# An antibody against a bacterial glutaredoxin

An arginine on a loop of the target lay against both a tyrosine and an aspartate of the starting antibody, with helix, strands and further loops completing the site around it. The target was a glutaredoxin family protein from Nevskiaceae, and the binder was an antibody Fv. The structures and effects we will look at came from modelling, and remain plausible but untested predictions.

Target: MATADFILLGRPECHLCEDFEAELRAHWPADGALQLRVADVDDRGEWRMRYGARIPVLLDADGEVALEGRFDLQRWQAVCARVQNRGG

Starting antibody: VH: QVQLQQSGAELVKPGASVKLSCKASGYNFTGRFMNWVRQRPEQGLEWIGWIEPEDGEAQYNEKFKGKATLTTDTSSSTAYMQLSRLTSEDSAVYFCARNTELLVFDYWGQGTLVTVSA VL: DIVMTQSPATLSVTPGDRVSLSCRASQSVKDYLHWYQQKSHESPRLLIKYANELYSGIPSRFSGSGSGSDFTLSINSVEPEDVGVYYCQNDFGDGITFGAGTKLELK

Predicted complex (target, then binder):
């Protein structure tokens, strides 16, 4: 059973969130090494408090914001490189 | 290595207040909420509340509003819980717990025993 | 508040047994259901997050299943070291609640 490497926070009525997810999946590494969880920011009070006004927000495994707002391929590629360089 | 080191046991009289501490190390203290949980003798776990260290914003279980007050000191990476107007019903072990990297309680302090006795 | 109901209250086992512990929520919590183990005189430790994700460092004999309002923690071959109390916890919405626990003890 795999632990998620990233969590994408958004809302069902959020077209920016849908666009971000589509871009992220289109550029998601094909090798199956990374796991993505998609979740509603309102599902937890902590998420709503921290991220509710900032969605879409992509959190990494350390709980830090990896990307937010508008999908940026160059930034996503840098994130992926850092994860692979950590070796784990 | 994430560690949550809690303050020592407290023996206090009814009506008093006590301030418990939870010193965090091994992670970015302001990046995670700190939670507090009560466990009374031979009873289960009760969530007391959480606090966001960066803003000082807190949310409490309704049962503990007016009983517990959560604060932090970001310069020392320490979370605090003050319990006021103590009665024998407040005798318990109190835990601090931080969320996981994905917002679940992954690390717990060792617990602080509070005994309220005349 | 979402009420978490655990059953049975106590489960007596022999090492090697396959066991299942039940947790039911009074309303759907989606998969925001987590399992903790508390051994005597210790702090709770996280076993399973999001209903079925085994936490790092937890033995593979532990597994979780379910979604919505009906959840199960399974131990496929109980070890003596598994004695303790098992709690389910939800964090759906603004509140956090725990079940009353299932005590696992040796016969």
């Amino acid at each position: 059973m795999a632990t998620a490497d990233f969590i994408l926070l958004g809302r069902p009525e959020c077209h920016l969130c849908e666009d971000f997810e589509a871009e992220l999946r289109a550029h998601w590494p094909a090798d199956g090494a990374l796991q993505l969880r998609v979740a509603d920011v309102d599902d937890r009070g902590e998420w709503r408090m921290r991220y509710g006004a900032r969605i879409p927000v992509l959190l990494d495994a350390d709980g830090e914001v990896a990307l937010e707002g508008r999908f940026d391929l160059q930034r996503w590629q840098a994130v992926c490189a850092r994860v692979q360089n950590r070796g784990g | 290595q994430v560690q949550l080191q809690q303050s020592g046991a407290e023996l206090v009289k009814p009506g008093a207040s006590v301030k418990l501490s939870c010193k965090a190390s091994g992670y970015n203290f302001t990046g995670r909420f700190m939670n507090w949980v009560r466990q009374r003798p031979e009873q289960g776990l009760e969530w007391i509340g959480w606090i966001e260290p960066e803003d000082g914003e807190a949310q409490y279980n309704e049962k503990f509003k007016g009983k517990a007050t959560l604060t932090t000191d970001t310069s020392s990476s320490t979370a605090y819980m003050q319990l006021s107007r103590l009665t024998s019903e407040d005798s318990a072990v109190y835990f601090c717990a931080r969320n996981t990297e994905l917002l679940v309680f992954d690390y717990w302090g060792q617990g602080t025993l509070v005994t309220v006795s005349a | 508040d979402i009420v978490m109901t655990q059953s049975p209250a106590t489960l007596s086992v022999t090492p090697g047994d396959r066991v299942s512990l039940s947790c039911r929520a009074s309303q759907s919590v989606k998969d925001y259901l987590h399992w903790y183990q508390q051994k005597s005189h210790e702090s709770p430790r996280l076993l399973i997050k999001y209903a079925n994700e085994l936490y790092s460092g937890i033995p593979s004999r532990f597994s979780g299943s379910g979604s919505g309002s009906d959840f199960t923690l399974s131990i496929n071959s109980v070890e003596p070291e598994d004695v303790g109390v098992y709690y389910c916890q939800n964090d759906f919405g603004d509140g956090i609640t725990f079940g009353a626990g299932t005590k696992l003890e040796l016969k």

Binder residues carry HC or LC, for heavy or light chain, and are numbered sequentially along each chain. Unlabelled residues, such as that arginine, Arg44, are the target's. Each design was built on, and compared with, the best so far: the incumbent.

## The helix and its neighbouring loops

We began with HC G31N + HC N99I. HC Gly31 had only grazed Arg50, while HC Asn99 had rested against Glu46 and hydrogen-bonded to it. The pair was predicted to stabilize the complex and became the incumbent. The new asparagine brushed Arg50 and Glu64, and the isoleucine brushed Arg44 and Glu46. Such faint contacts did not explain the gain.

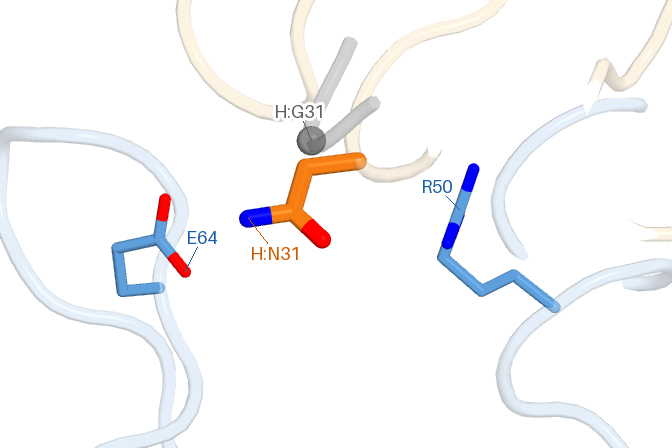
HC G31N near Arg50 and Glu64, with the old side chain gray, the new one orange and target residues blue. Only one of the repeated predictions is pictured each time, with dashes for its possible hydrogen bonds; the text follows the consensus of the predictions, so the two can differ.

In LC K30R + LC D31E, both changes preserved charge. LC Lys30 had lain along Asp43 in a salt bridge, and LC Asp31 had paired with Arg37. Predicted affinity fell. The arginine kept the bridge but not the packing, the glutamate found no steady partner, and HC Phe33 slipped off Arg50. Side-chain length probably mattered as well as charge.

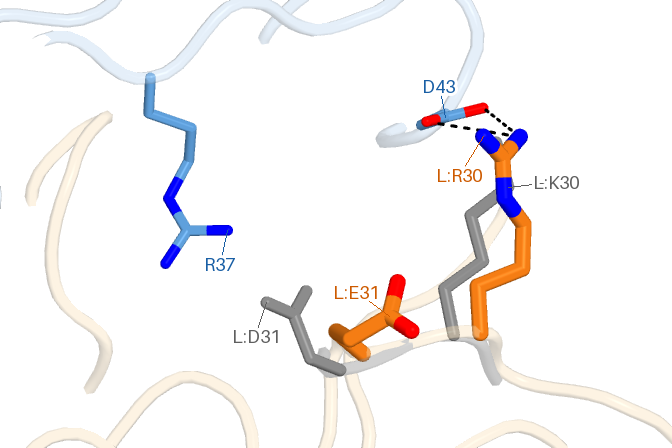
LC K30R + LC D31E beside Arg37 and Asp43.

Next came HC E101P + LC L54K. HC Glu101 had bonded to Arg44 through its backbone, paired with Arg50, hydrogen-bonded to Tyr51 and packed among Trp47, Tyr51 and Leu59, close to the like-charged Glu46. LC Leu54 had skimmed Thr3. Predicted affinity rose, and both changes were kept. Proline retained the Arg44 bond, added a backbone bond to Trp47 and nestled against Tyr51, Leu59 and Gly63, while the lysine still only skimmed Thr3. A rigid, uncharged ring plausibly suited this partly hydrophobic pocket and removed the repulsion.

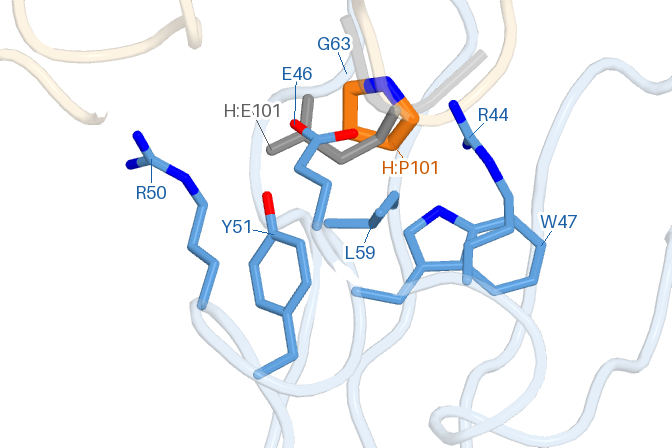
HC E101P among Arg44, Glu46, Trp47, Arg50, Tyr51 and Leu59.

## The light-chain face and the central pocket

LC N52S + LC F92Y replaced residues resting on Met1 and Asp43, respectively. Predicted affinity held level, and the incumbent stayed. Serine hardly reached Met1, while tyrosine covered Asp43 as phenylalanine had, suggesting that the ring was what counted.

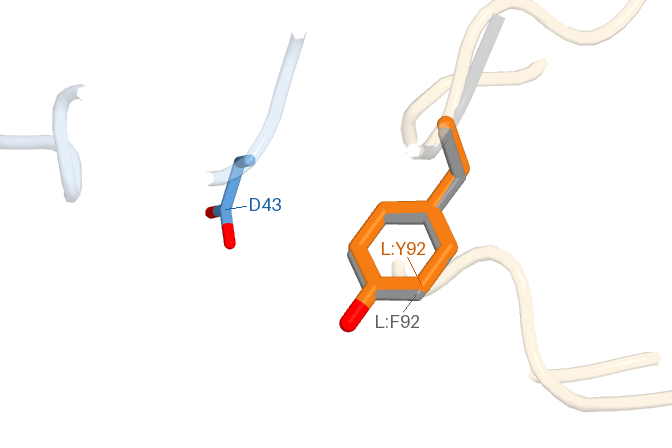
LC F92Y beside Asp43.

HC P101R + LC N52M exchanged the proline lying against Tyr51, Leu59 and Gly63, along with the asparagine on Met1. This design was predicted to destabilize the complex. Arginine kept the backbone bonds and added hydrogen bonds to Tyr51 and Gly63, but brought its charge close to Arg50; methionine made little contact with Met1. With Glu46 and Arg50 both nearby, either charge at HC 101 probably met repulsion.

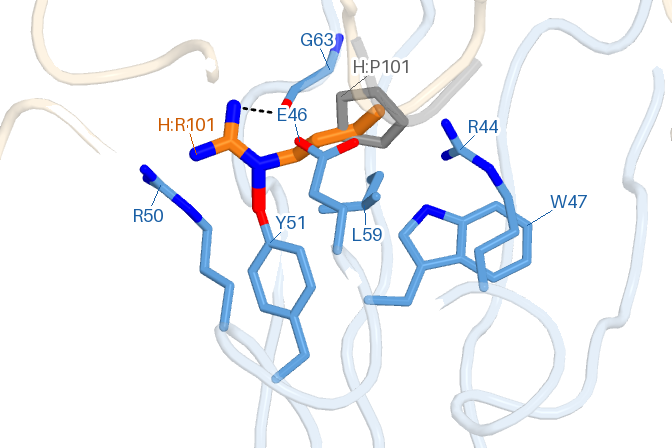
HC P101R among Arg44, Glu46, Trp47, Arg50, Tyr51 and Gly63.

With LC Y50M + LC F92S we exchanged the aromatic rings lying on Arg37 and Asp43, respectively. Down went the predicted affinity. Both replacements touched the target only lightly, and HC Pro101 lost Leu59. Flat rings can cover the stems of charged side chains, and losing that cover may have been the cost.

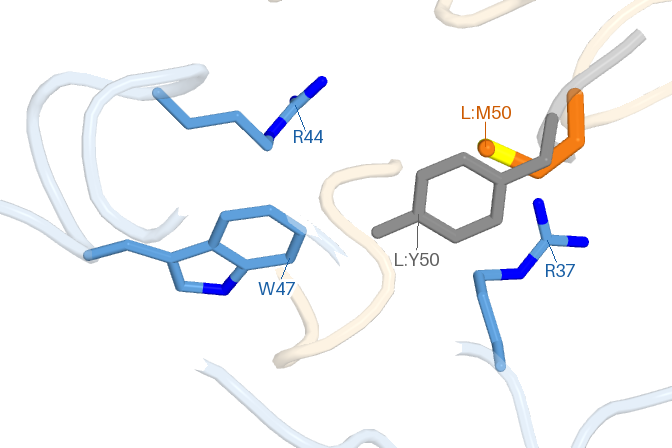
LC Y50M near Arg37, Arg44 and Trp47.

## Around the Asp62 loop and Asp43

HC R32G stood alone. The arginine had hydrogen-bonded to the backbone of Asp62 and formed a salt bridge with Glu64. Predicted affinity rose sharply, giving a new incumbent. Glycine itself only grazed Arg50, but HC Asn28 now bonded to Glu64, and HC Asn31 bonded to the Asp62 backbone and settled on Gly63. Removing a long side chain apparently let its neighbours close in.

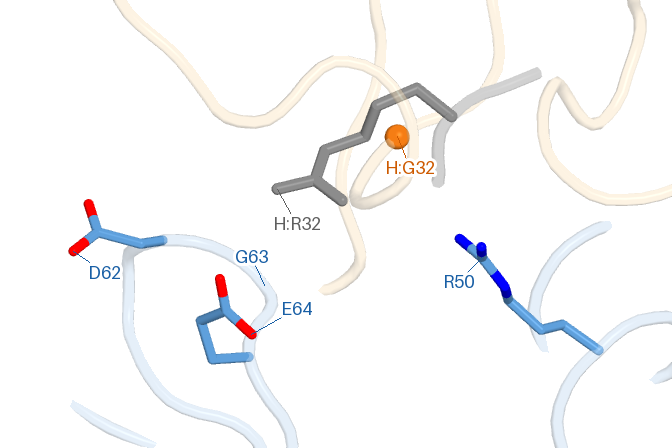
HC R32G near Arg50, Asp62, Gly63 and Glu64.

LC Y32S + LC N52G shortened the tyrosine that hydrogen-bonded to Asp43 and lay across Asp43, Arg44 and Trp47, as well as the asparagine on Met1. The model predicted a strongly destabilized complex. Serine scarcely reached Asp43, glycine had no steady contact, and HC Asn31 and HC Leu102 lost some packing. The tyrosine's broad footprint made it the likelier cause, though it was not changed alone.

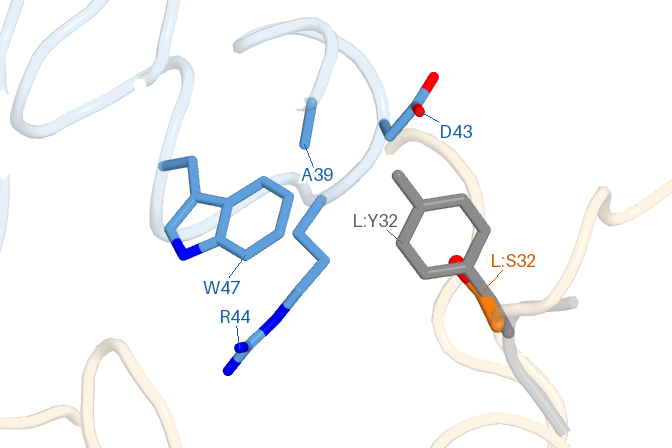
LC Y32S near Ala39, Asp43, Arg44 and Trp47.

LC D31L + LC F92L put leucines in place of the aspartate paired with Arg37 and the ring on Asp43. Predicted affinity dropped. LC Leu92 still rested on Asp43, but LC Leu31 could not form a salt bridge, and hydrogen bonds elsewhere to Glu64 and Arg44 vanished. As with the glutamate, losing the Arg37 pairing was a plausible reason.

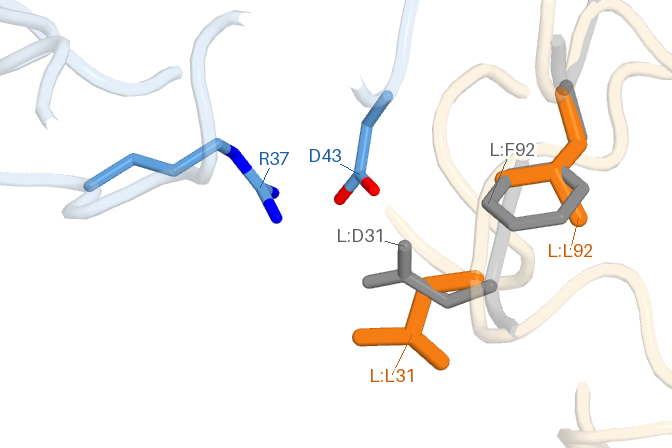
LC D31L + LC F92L beside Arg37 and Asp43.

## The heavy-chain tip and the target's N-terminal stretch

In HC L102I + LC Y50H, the original leucine had lain along Ala4 through Ile7 and against Ala61, while the tyrosine had covered Arg37 and bonded to Arg44. Predicted affinity was essentially unchanged, so neither was adopted. Isoleucine moved to Asp62 and Gly63, histidine only brushed Arg37, and LC Tyr32 gained a bond to Arg37. These new contacts may have offset the losses, which included some by HC Asn28 and HC Asn31.

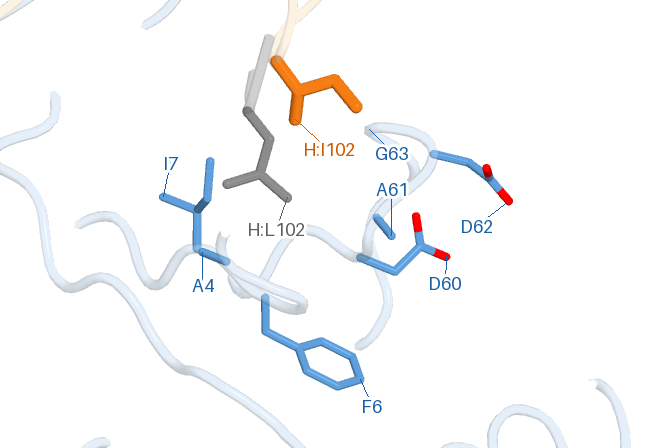
HC L102I near Ala4, Phe6, Ile7, Ala61, Asp62 and Gly63.

HC T100L + LC K54L replaced a threonine whose backbone bonded to Arg44 and a lysine that skimmed Met1 and Thr3. The design was predicted to stabilize the complex and took over as incumbent. HC Leu100 kept the backbone bond and also leaned on Asp62, although HC Pro101 lost Tyr51. The restored LC Leu54 had no steady contact, so the added packing at Asp62 seemed the likelier source.

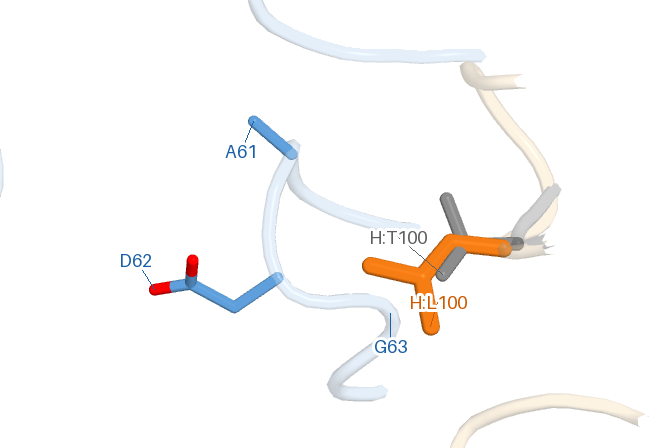
HC T100L beside Ala61, Asp62 and Gly63.

Then came HC L102F + LC N52H, at the leucine spanning Ala4 through Ile7 and Ala61, and the asparagine now just brushing Met1. Predicted affinity fell steeply. Phenylalanine touched Ala4, Ile7, Asp60 and Ala61, and histidine lay on Met1, but HC Leu100 lost its backbone bond to Arg44. The larger ring may have displaced the loop.

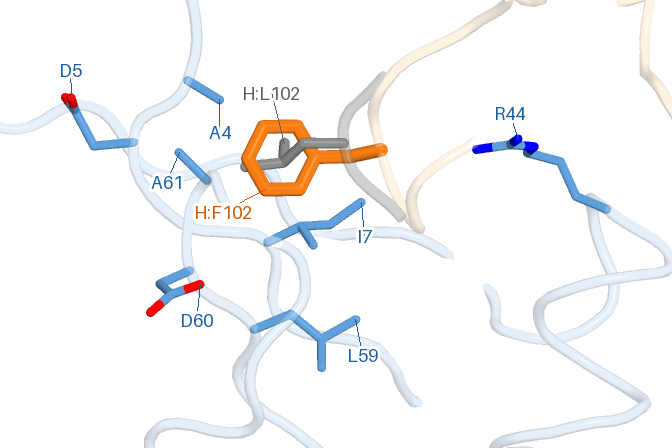
HC L102F among Ala4, Ile7, Arg44, Asp60 and Ala61.

## From the rim to the centre

HC G32W replaced the glycine that grazed Arg50. It was predicted to destabilize the complex severely. Tryptophan lay on Asp62 and Gly63, while HC Asn28 and HC Asn31 lost the contacts they had gained when the arginine went. Bulk here seemed to hold the neighbours away, whether charged or aromatic.

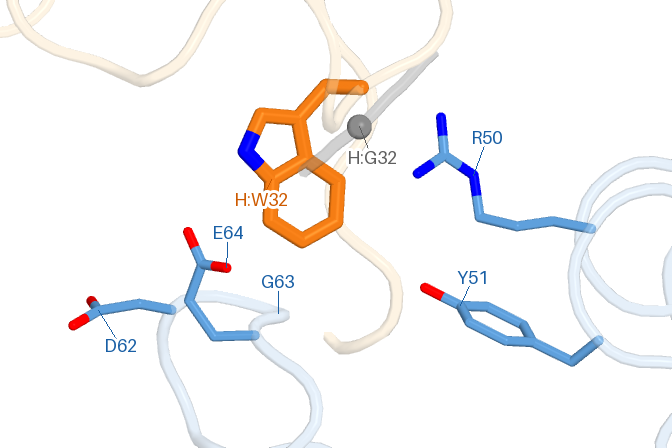
HC G32W near Arg50, Asp62, Gly63 and Glu64.

LC N52T altered only the asparagine at the fringe of Met1. Predicted affinity hardly moved, and the incumbent remained. Threonine made the same glancing contact, suggesting that small polar residues were interchangeable there.

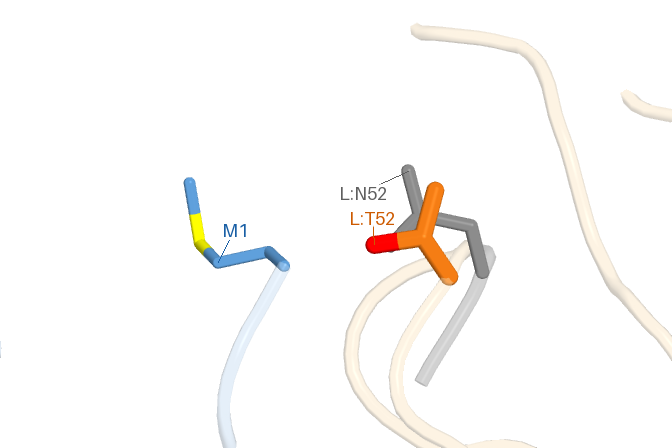
LC N52T beside Met1.

HC I99S exchanged the isoleucine that by now rested on Arg44. The model saw no real difference in affinity, and isoleucine stayed. Serine and HC Asn35 both bonded to Glu46, but HC Leu100 and LC Tyr50 lost their bonds to Arg44. Gains and losses probably cancelled.

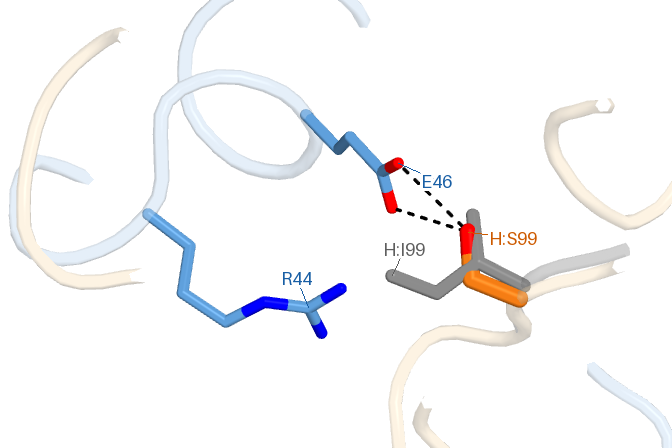
HC I99S near Arg44 and Glu46.

HC L102F + LC K30N changed the leucine along Ala4 through Ile7 and the lysine paired with Asp43. Predicted affinity plunged. Phenylalanine kept the leucine's partners and added Asp60, but asparagine barely reached Asp43, and HC Glu54 lost its salt bridge to Arg50. The missing bridges could account for this, although both designs with phenylalanine here fared badly, making its bulk suspect too.

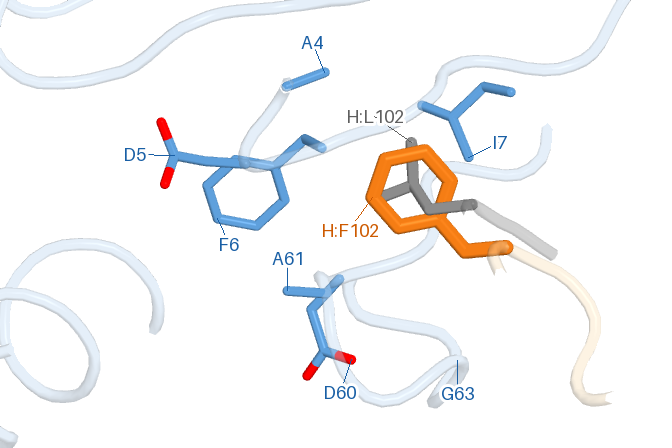
HC L102F among Ala4, Asp5, Phe6, Ile7, Asp60 and Ala61.

## The whole interface

The best design carried HC G31N + HC R32G + HC N99I + HC T100L + HC E101P, with the light chain back at its starting sequence. Its predicted affinity stood far above that of the start, and its interface was modelled with confidence.

Best design: VH: QVQLQQSGAELVKPGASVKLSCKASGYNFTNGFMNWVRQRPEQGLEWIGWIEPEDGEAQYNEKFKGKATLTTDTSSSTAYMQLSRLTSEDSAVYFCARILPLLVFDYWGQGTLVTVSA VL: DIVMTQSPATLSVTPGDRVSLSCRASQSVKDYLHWYQQKSHESPRLLIKYANELYSGIPSRFSGSGSGSDFTLSINSVEPEDVGVYYCQNDFGDGITFGAGTKLELK

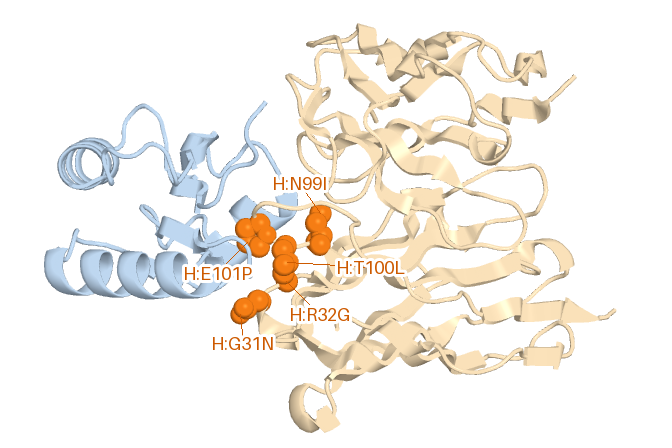
The final complex, with the target pale blue, the binder pale orange and side chains differing from the start as orange spheres.

So what did this target want? The predictions favored surrounding Arg44 with backbone bonds from HC Leu100, HC Pro101 and HC Leu103, a salt bridge from LC Asp91, and the tyrosines at LC 32 and LC 50. They favored uncharged proline in the pocket at HC 101, and an aliphatic side chain at HC 102. Glycine at HC 32 left room for HC Asn28 and HC Asn31 to engage the Asp62 loop, while HC Phe33 and HC Trp50 covered the helix.

On the light chain, the predictions favored keeping LC Lys30 for Asp43, LC Asp31 for Arg37, and an aromatic ring at LC 92. HC 99 accepted isoleucine or serine, and LC 52 tolerated small polar residues. They argued against bulk at HC 32, charge at HC 101, phenylalanine at HC 102 and shrinking LC Tyr32, though only the first of these was tested in isolation.